One phenylalanine stands out on a strand of this target, the SIS domain-containing protein from Bacillus. It is the only aromatic residue in a site otherwise made of lysines, acids, small polar residues and aliphatic side chains. The binder is an antibody Fv. All structures and outcomes here come from a structural model, so they are plausible predictions that no experiment has checked.

Target: MLAKFFERTQKKKFISKLKDAATIISKTETVIFIGIGSSGTFAEYGARYFSSLGEFSMYIKDWFMPIHADLKNSITIALSVSGENSITMSHIQKLKEKGSKILSITNNEQSTIAKISDFNISYYVTEEFF

Starting design: VH: QVQLQQSGAELVKPGASVKLSCKASGYTFTFYNMHWVKQRPGQGLEWIGEISLNYGVTNYNQIFEGKATLTVDKSSTTAYLQLSSLTSEDSAVYYCARVWPWWGDRQYWGQGTSVTVSS VL: DIVMTQSPSSLTVTAGEKVTMTCKSSQSLYYELAGKDPLTWYQQIPGQPPKLLIYWASYRASGVPDRFTGSGSGTDFTLTISSVQAEDLAVYYCQNAHPDSPTFGVGTKLELK

Predicted structure:
């Protein structure tokens, strides 16, 4: 009973966050995706998907070149399962310095990446039953 | 620098329509929403609605639906507020504001356009 | 719609005094995605457009003197001016700045004796 109450509360909170995120993203012209490893694969897919919908969207893979653009009107979607990837943290910091707003997607809202983000959507994957 | 230049004062008759303009300059990026706010003499602020400068998508305060129409000319970076079927209740100063989002520090306001409806 | 109630409607104070005004919302403003309250304060000098003072309840906008302090959460919010100066004569508006349905308070007028 108590566990089911918390599960319902988390589901409602998660859905509410998704709706709010959709609202904010719909008010931006530029959507930047970042992530490393398998999160990078999902980030690249996300950028291609948004581009197919007519959004100006990109995935940033390599960071050898300085970012010269003013990003004050962009939102960056940062994918990190743990929310502790140091490379993704460094990328977030660079994009924040250029004025981008950070929306992170993590499995822990208390993670470092979640805490440094302007917005966070956290999901919970039930994996401890093994 | 970002500037929002609004059109000049309007004196109009009841039942007419008026179209107010807000020209954005000093920046090259157009995905901000333009907001419109009404302020009657001696009164507070009232949100009319918003329009995407790039896509033309609108979101209205329900009480202004049918009264206000928001449009944009992307090529001239100009937003428009049209008010129809004017009454004395429409006499006010109308502001345009560029925000991303309202709760951020990146806000710019036009100087306001005075509309006076008199018979 | 979320109703924003400001009090008092007006204040008359002596220069240098501390001023506190309140803003209450009819329901919690807490924005889950951001983990904070989208409560905004504006200053409007007569004949001028509104000027941003405070966003996210407590973040001071660029160029705003540090005598202006925003505080509060949920439904109860406060703007404090630690030492009122002549240029602070204005009407102060709070705003529920939720993206879909922003709403303004009716304002608090600040006057000097």
């Amino acid at each position: 009973m108590l566990a089911k109450f918390f599960e319902r509360t988390q589901k409602k909170k998660f859905i509410s966050k998704l709706k709010d995120a959709a609202t904010i993203i719909s008010k931006t012209e530029t959507v930047i995706f970042i992530g490393i490893g398998s999160s990078g694969t999902f980030a690249e897919y996300g950028a291609r998907y948004f581009s197919s919908l007519g959004e100006f969207s990109m995935y940033i893979k390599d960071w050898f070149m300085p970012i010269h653009a003013d990003l004050k009107n962009s939102i960056t979607i940062a994918l990190s399962v743990s929310g502790e990837n140091s490379i993704t943290m460094s990328h977030i910091q660079k994009l924040k310095e250029k004025g981008s707003k950070i929306l992170s997607i993590t499995n822990n809202e208390q993670s470092t990446i979640a805490k440094i983000s302007d917005f966070n959507i956290s999901y919970y994957v039930t994996e401890e039953f093994f | 620098q970002v500037q929002l230049q609004q059109s000049g004062a309007e004196l109009v008759k009841p039942g007419a329509s008026v179209k107010l303009s807000c020209k954005a300059s000093g920046y090259t990026f157009t995905f901000y929403n333009m907001h419109w706010v009404k302020q009657r003499p001696g009164q507070g602020l009232e949100w009319i609605g918003e329009i995407s400068l790039n896509y033309g998508v609108t979101n209205y305060n329900q009480i202004f639906e049918g009264k206000a129409t928001l449009t944009v000319d992307k090529s001239s970076t100009t937003a428009y507020l049209q008010l129809s079927s004017l009454t004395s209740e429409d006499s006010a100063v109308y502001y345009c504001a560029r925000v991303w989002p309202w709760w951020g520090d990146r806000q710019y306001w036009g100087q306001g356009t005075s509309v006076t409806v008199s018979s | 719609d979320i109703v924003m109630t400001q009090s008092p409607s007006s204040l008359t104070v002596t220069a240098g005094e501390k001023v506190t005004m309140t803003c209450k919302s009819s329901q919690s403003l807490y924005y889950e995605l951001a983990g904070k309250d989208p409560l905004t304060w504006y200053q409007q000098i007569p004949g001028q457009p509104p000027k941003l003072l405070i966003y996210w309840a407590s973040y001071r906008a660029s160029g705003v003197p540090d005598r202006f302090t925003g505080s509060g959460s949920g439904t109860d919010f406060t703007l404090t001016i630690s030492s009122v100066q002549a240029e602070d004569l204005a009407v102060y508006y709070c705003q529920n700045a939720h993206p879909d349905s922003p709403t303004f308070g009716v304002g608090t007028k600040l006057e000097l004796k």

Numbering is sequential along each chain. Binder residues are marked VH or VL, and unmarked residues belong to the target. At the start, VL L33 lies against that phenylalanine, F119, and a neighboring helix. VH E50 forms a salt bridge with K27, while VH F31 and VH Y32 rest on the loop residue N73.

## Round 1: VH Y32M, VH Y55M, VL P99S

With VH Y32M, VH Y55M and VL P99S, the design ranks far worse than the start. Methionine cannot reproduce the hydrogen bond from VH Y32 to N73, and serine may loosen CDR-L3, where the backbone of VL P99 bonds to K27. VH Y55 only grazed E55. The model finds no reliable pose, so these explanations are tentative.

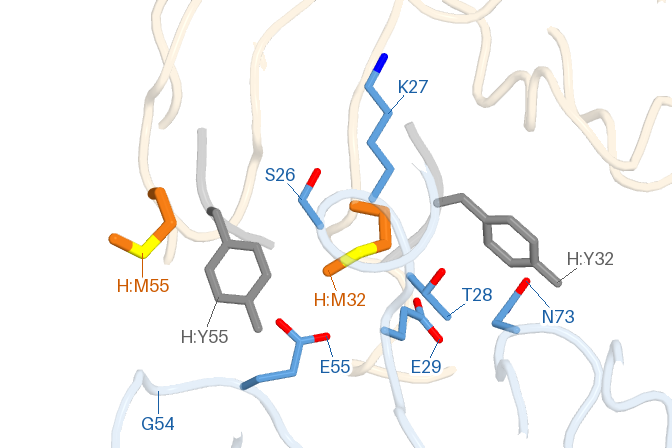
VH Y32M and VH Y55M near E29, E55 and N73, with old side chains gray, new ones orange and target residues blue. Throughout, dashed lines are the polar contacts of just the one model drawn; some don't hold up in repeat predictions, and the text doesn't count them.

## Round 2: VH Y32H, VH E50Q, VH Y55G

Combining VH Y32H, VH E50Q and VH Y55G is computed to be unfavorable. Histidine still rests on N73 but loses the hydrogen bond, and glycine gives up a faint touch on E55. Neutral glutamine hardly reaches K27, and that lost salt bridge is a plausible cost.

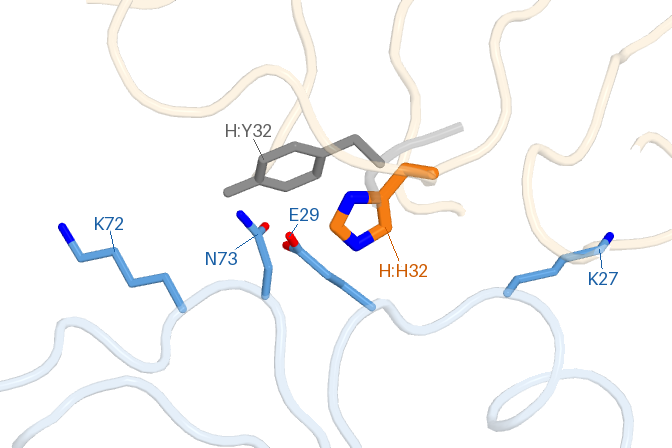
VH Y32H with K27, E29, K72 and N73.

## Round 3: VH F31Y, VH Y32R, VL L33V

The edits VH F31Y, VH Y32R and VL L33V are expected to reduce affinity. The pose shifts, with the arginine leaving N73 to lie along K27, T28 and E29 and pair with E55. VH Y31 also lets go of N73. In CDR-L1, the shorter valine keeps D20 and F119 but loses K17, A21 and I121, suggesting that it underfills the space.

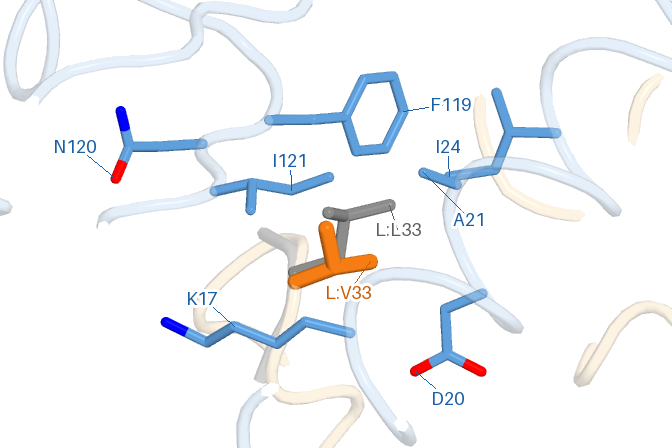
VL L33V among K17, D20, A21, F119 and I121.

## Round 4: VH R106F, VL Y30F, VL G35N

VH R106F, VL Y30F and VL G35N together rank better and become the running best. The arginine in CDR-H3 bonded to the backbone of K72 and G99, but held its positive charge near K101. Phenylalanine rests on N73 instead, probably relieving repulsion. VH W103 now reaches K101 and the K72 backbone, and VL W56 meets F119. Neither edited VL position touches the target steadily, before or after.

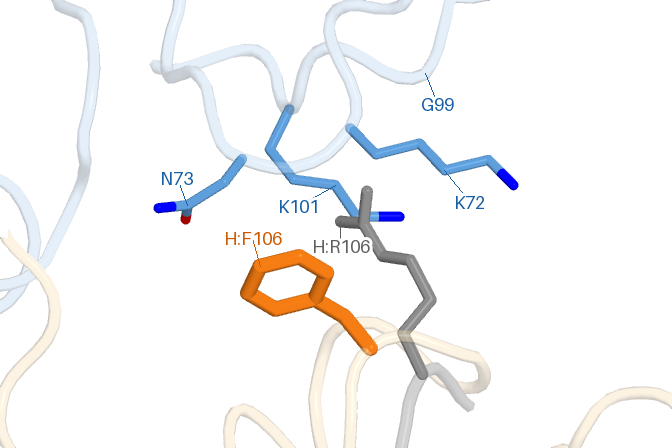
VH R106F with K72, N73, G99 and K101.

## Round 5: VH Y32W, VL Y31R, VL E32D

Adding VH Y32W, VL Y31R and VL E32D is expected to enhance affinity, and all three are carried forward. Where VL Y31 lay on D20 and I24, arginine forms a salt bridge with D20, a likely source of the gain. There are losses too: VL D32 touches K13 and K17 without the old salt bridge to K13, and VH W32 gives up the N73 hydrogen bond. The pose also moves, taking VH W103 off the target, so credit is hard to assign.

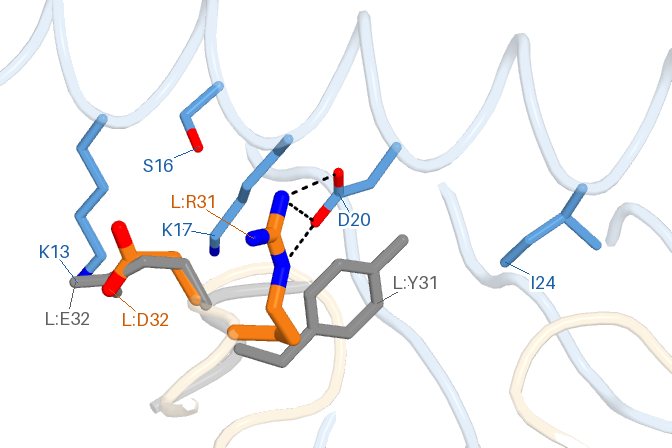
VL E32D and VL Y31R beside K13, K17, D20 and I24.

## Round 6: VH Y55R, VH W103F

The pair VH Y55R and VH W103F is computed to be favorable, giving a new running best. In CDR-H2, a tyrosine that skimmed G54 and E55 becomes an arginine that pairs with E55 and bonds to the S26 backbone. In CDR-H3, the tryptophan had no steady contact, whereas phenylalanine nestles among I24, T28, I75, K101 and F119. The smaller ring seems to fit this largely nonpolar pocket. Either edit could help offset the loss of a salt bridge between VH D105 and K101.

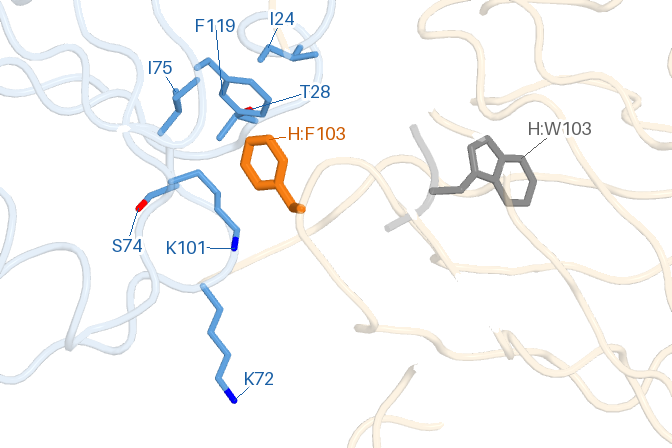
VH W103F among I24, T28, I75, K101 and F119, with the old binder laid onto the new pose.

## Round 7: VH N33Q, VL L33W, VL D100K

A design carrying VH N33Q, VL L33W and VL D100K ranks far below the running best. No dependable pose emerges. Tryptophan may be too bulky for the leucine's place between A21, F119 and I121. VH N33 and VL D100 both brushed K27, and a lysine at the latter position could repel it.

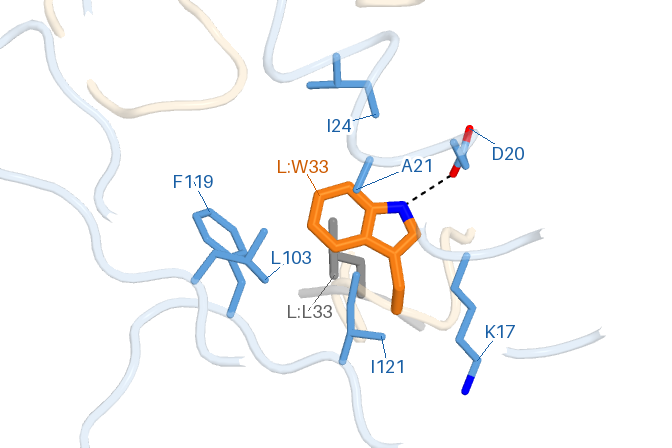
VL L33W with K17, A21, F119 and I121.

## Round 8: VH T30L, VH F103A, VL L33S

For VH T30L, VH F103A and VL L33S, the prediction is strongly unfavorable. The model cannot place the antibody with confidence. VH T30 was peripheral, just touching E29 and N73, but the other edits shrink both side chains flanking F119. Lost hydrophobic packing is the likeliest explanation.

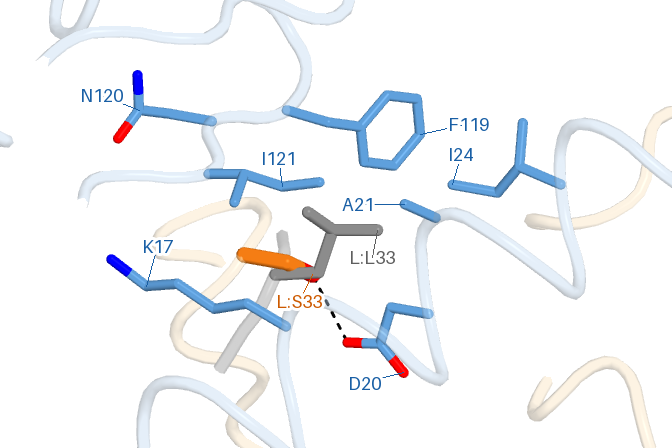
VL L33S with D20, A21, F119 and I121.

## Round 9: VL D32G, VL L33M, VL P99W

VL D32G, VL L33M and VL P99W rank worse as a set. Methionine keeps the leucine's partners and extends to I24 and L103, while tryptophan preserves the proline's contacts with T23 and K27. Glycine loses K13 and scarcely meets K17. Removing an acid near these lysines, or making the loops more flexible, may outweigh the extra packing.

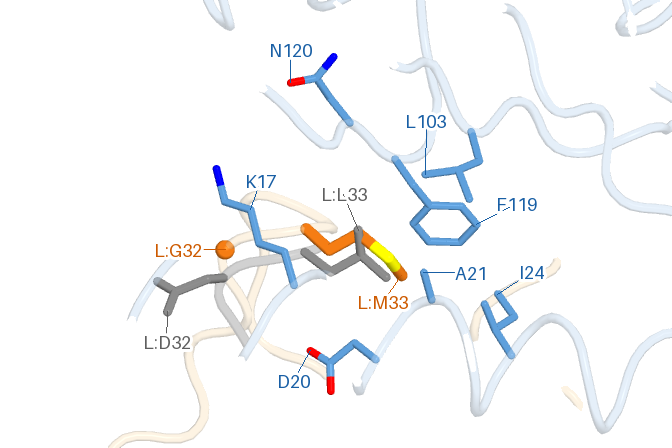
VL L33M and VL D32G near K17, I24, L103 and F119.

## Round 10: VH W102L, VH F103W, VL P99Y

Introducing VH W102L, VH F103W and VL P99Y lowers predicted affinity. VH W102 covered D20, I24 and F119, but leucine reaches only I24. The restored VH W103 touches K101 and bonds to the K72 backbone, leaving the pocket's nonpolar residues behind. VH R55 also loses its bond to S26. The tyrosine's added contact with D20 apparently cannot compensate.

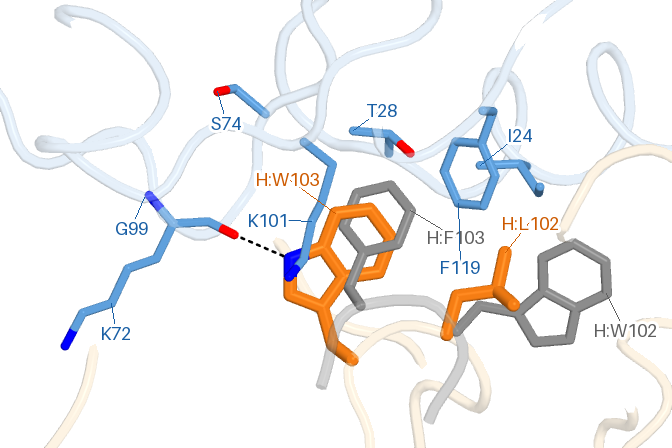
VH F103W and VH W102L with I24, K72, K101 and F119.

## Round 11: VH W32F, VH F103W, VL R31Y

The combination of VH W32F, VH F103W and VL R31Y ranks worse. VH W32 has by now settled on N73, and phenylalanine does the same. VH W103 again keeps only K101 of the pocket residues, and VL Y31 touches D20 without a charge to pair with it. Both reversions probably contribute, despite a new salt bridge from VL D100 to K27.

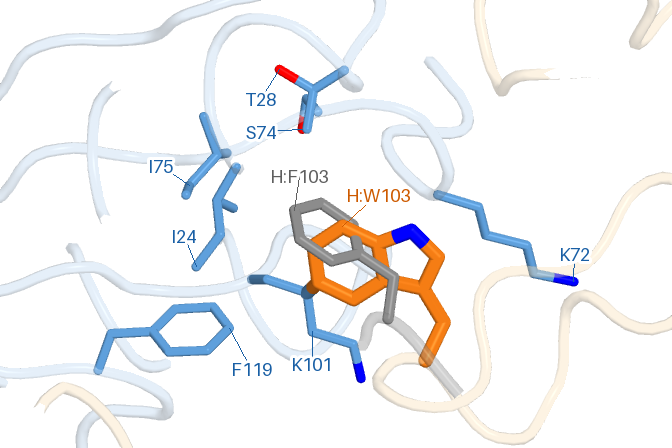
VH F103W with I24, T28, I75, K101 and F119.

## Round 12: VH W100L, VH F103Q

VH W100L with VH F103Q is expected to reduce affinity sharply. The tryptophan lay across I24 and K27, next to the phenylalanine's pocket. Neither replacement holds a steady contact, and the antibody shifts. CDR-H3 appears to rely on aromatic surface here, though the two losses cannot be separated.

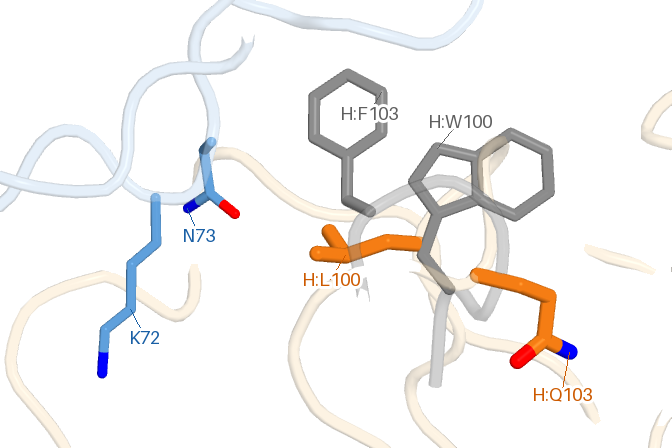
VH F103Q and VH W100L with K72 and N73, the old binder laid onto the new pose.

## Round 13: VL R31Q, VL L33I

Making VL R31Q and VL L33I gives a far worse ranking. Isoleucine retains all the leucine's partners and adds a backbone hydrogen bond to N120. Glutamine only grazes D20, which points to the lost salt bridge. The contacts do not fully explain so large a drop, and isoleucine's different branching may also matter.

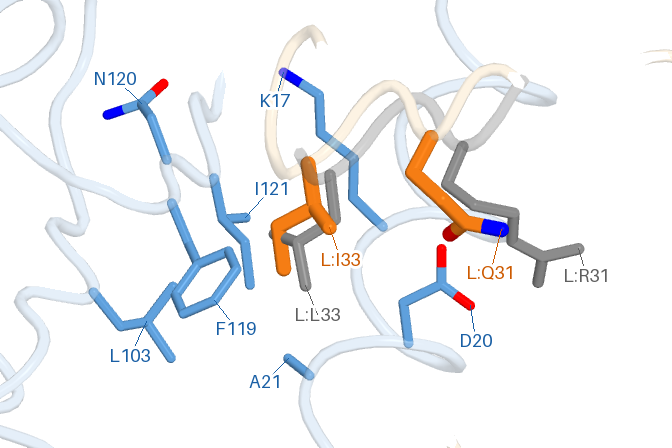
VL L33I and VL R31Q with K17, D20, A21, F119 and N120.

## Round 14: VH N33W, VH R55N, VH W102I

The set VH N33W, VH R55N and VH W102I is computed to be unfavorable. VH W33 turns a faint touch on K27 into packing and a bond to its backbone, while VH W100 moves from K27 to K72 and N73. Asparagine loses the arginine's links to S26 and E55, and isoleucine keeps I24 and F119 but misses D20. These losses seem to outweigh the gains.

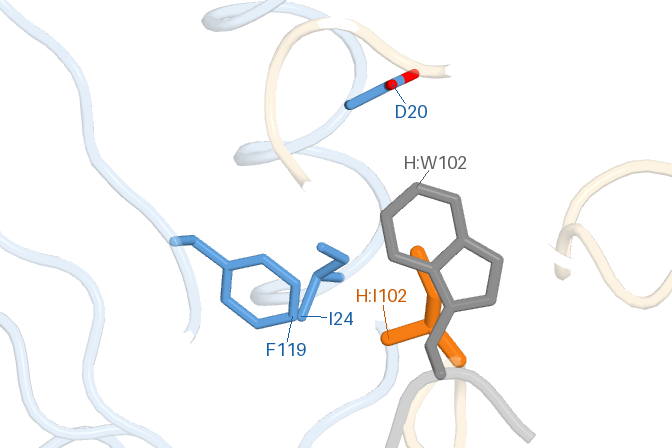
VH W102I with D20, I24 and F119.

## What the target wants

The overall best is the round 6 design, which ranks far better than the start and has a confidently predicted interface. It carries Y32W, Y55R, W103F and R106F in VH, and Y30F, Y31R, E32D and G35N in VL.

Final design: VH: QVQLQQSGAELVKPGASVKLSCKASGYTFTFWNMHWVKQRPGQGLEWIGEISLNRGVTNYNQIFEGKATLTVDKSSTTAYLQLSSLTSEDSAVYYCARVWPWFGDFQYWGQGTSVTVSS VL: DIVMTQSPSSLTVTAGEKVTMTCKSSQSLFRDLANKDPLTWYQQIPGQPPKLLIYWASYRASGVPDRFTGSGSGTDFTLTISSVQAEDLAVYYCQNAHPDSPTFGVGTKLELK

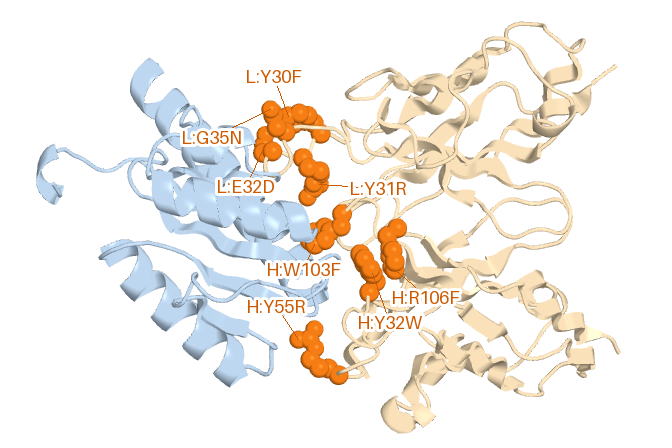
The whole final complex, with the target pale blue, the binder pale orange and side chains that differ from the start as orange spheres.

Every round changed several residues, so preferences at single positions are inferred. The predictions favor a hydrophobic center around I24 and F119: phenylalanine at VH 103, tryptophans at VH 100 and VH 102, and leucine at VL 33. Around it they favor matched charges, with VL R31 facing D20, VH R55 facing E55 and VH E50 facing K27. Aromatics at VH 31 and VH 32 cover E29 and N73, while VL P99 sits against T23 and K27.

The predictions argue against shrinking the CDR-H3 aromatics, enlarging VH F103 to tryptophan, replacing VL L33 or neutralizing those salt bridges. They also suggest keeping positive side chains away from the target's lysines, especially K101.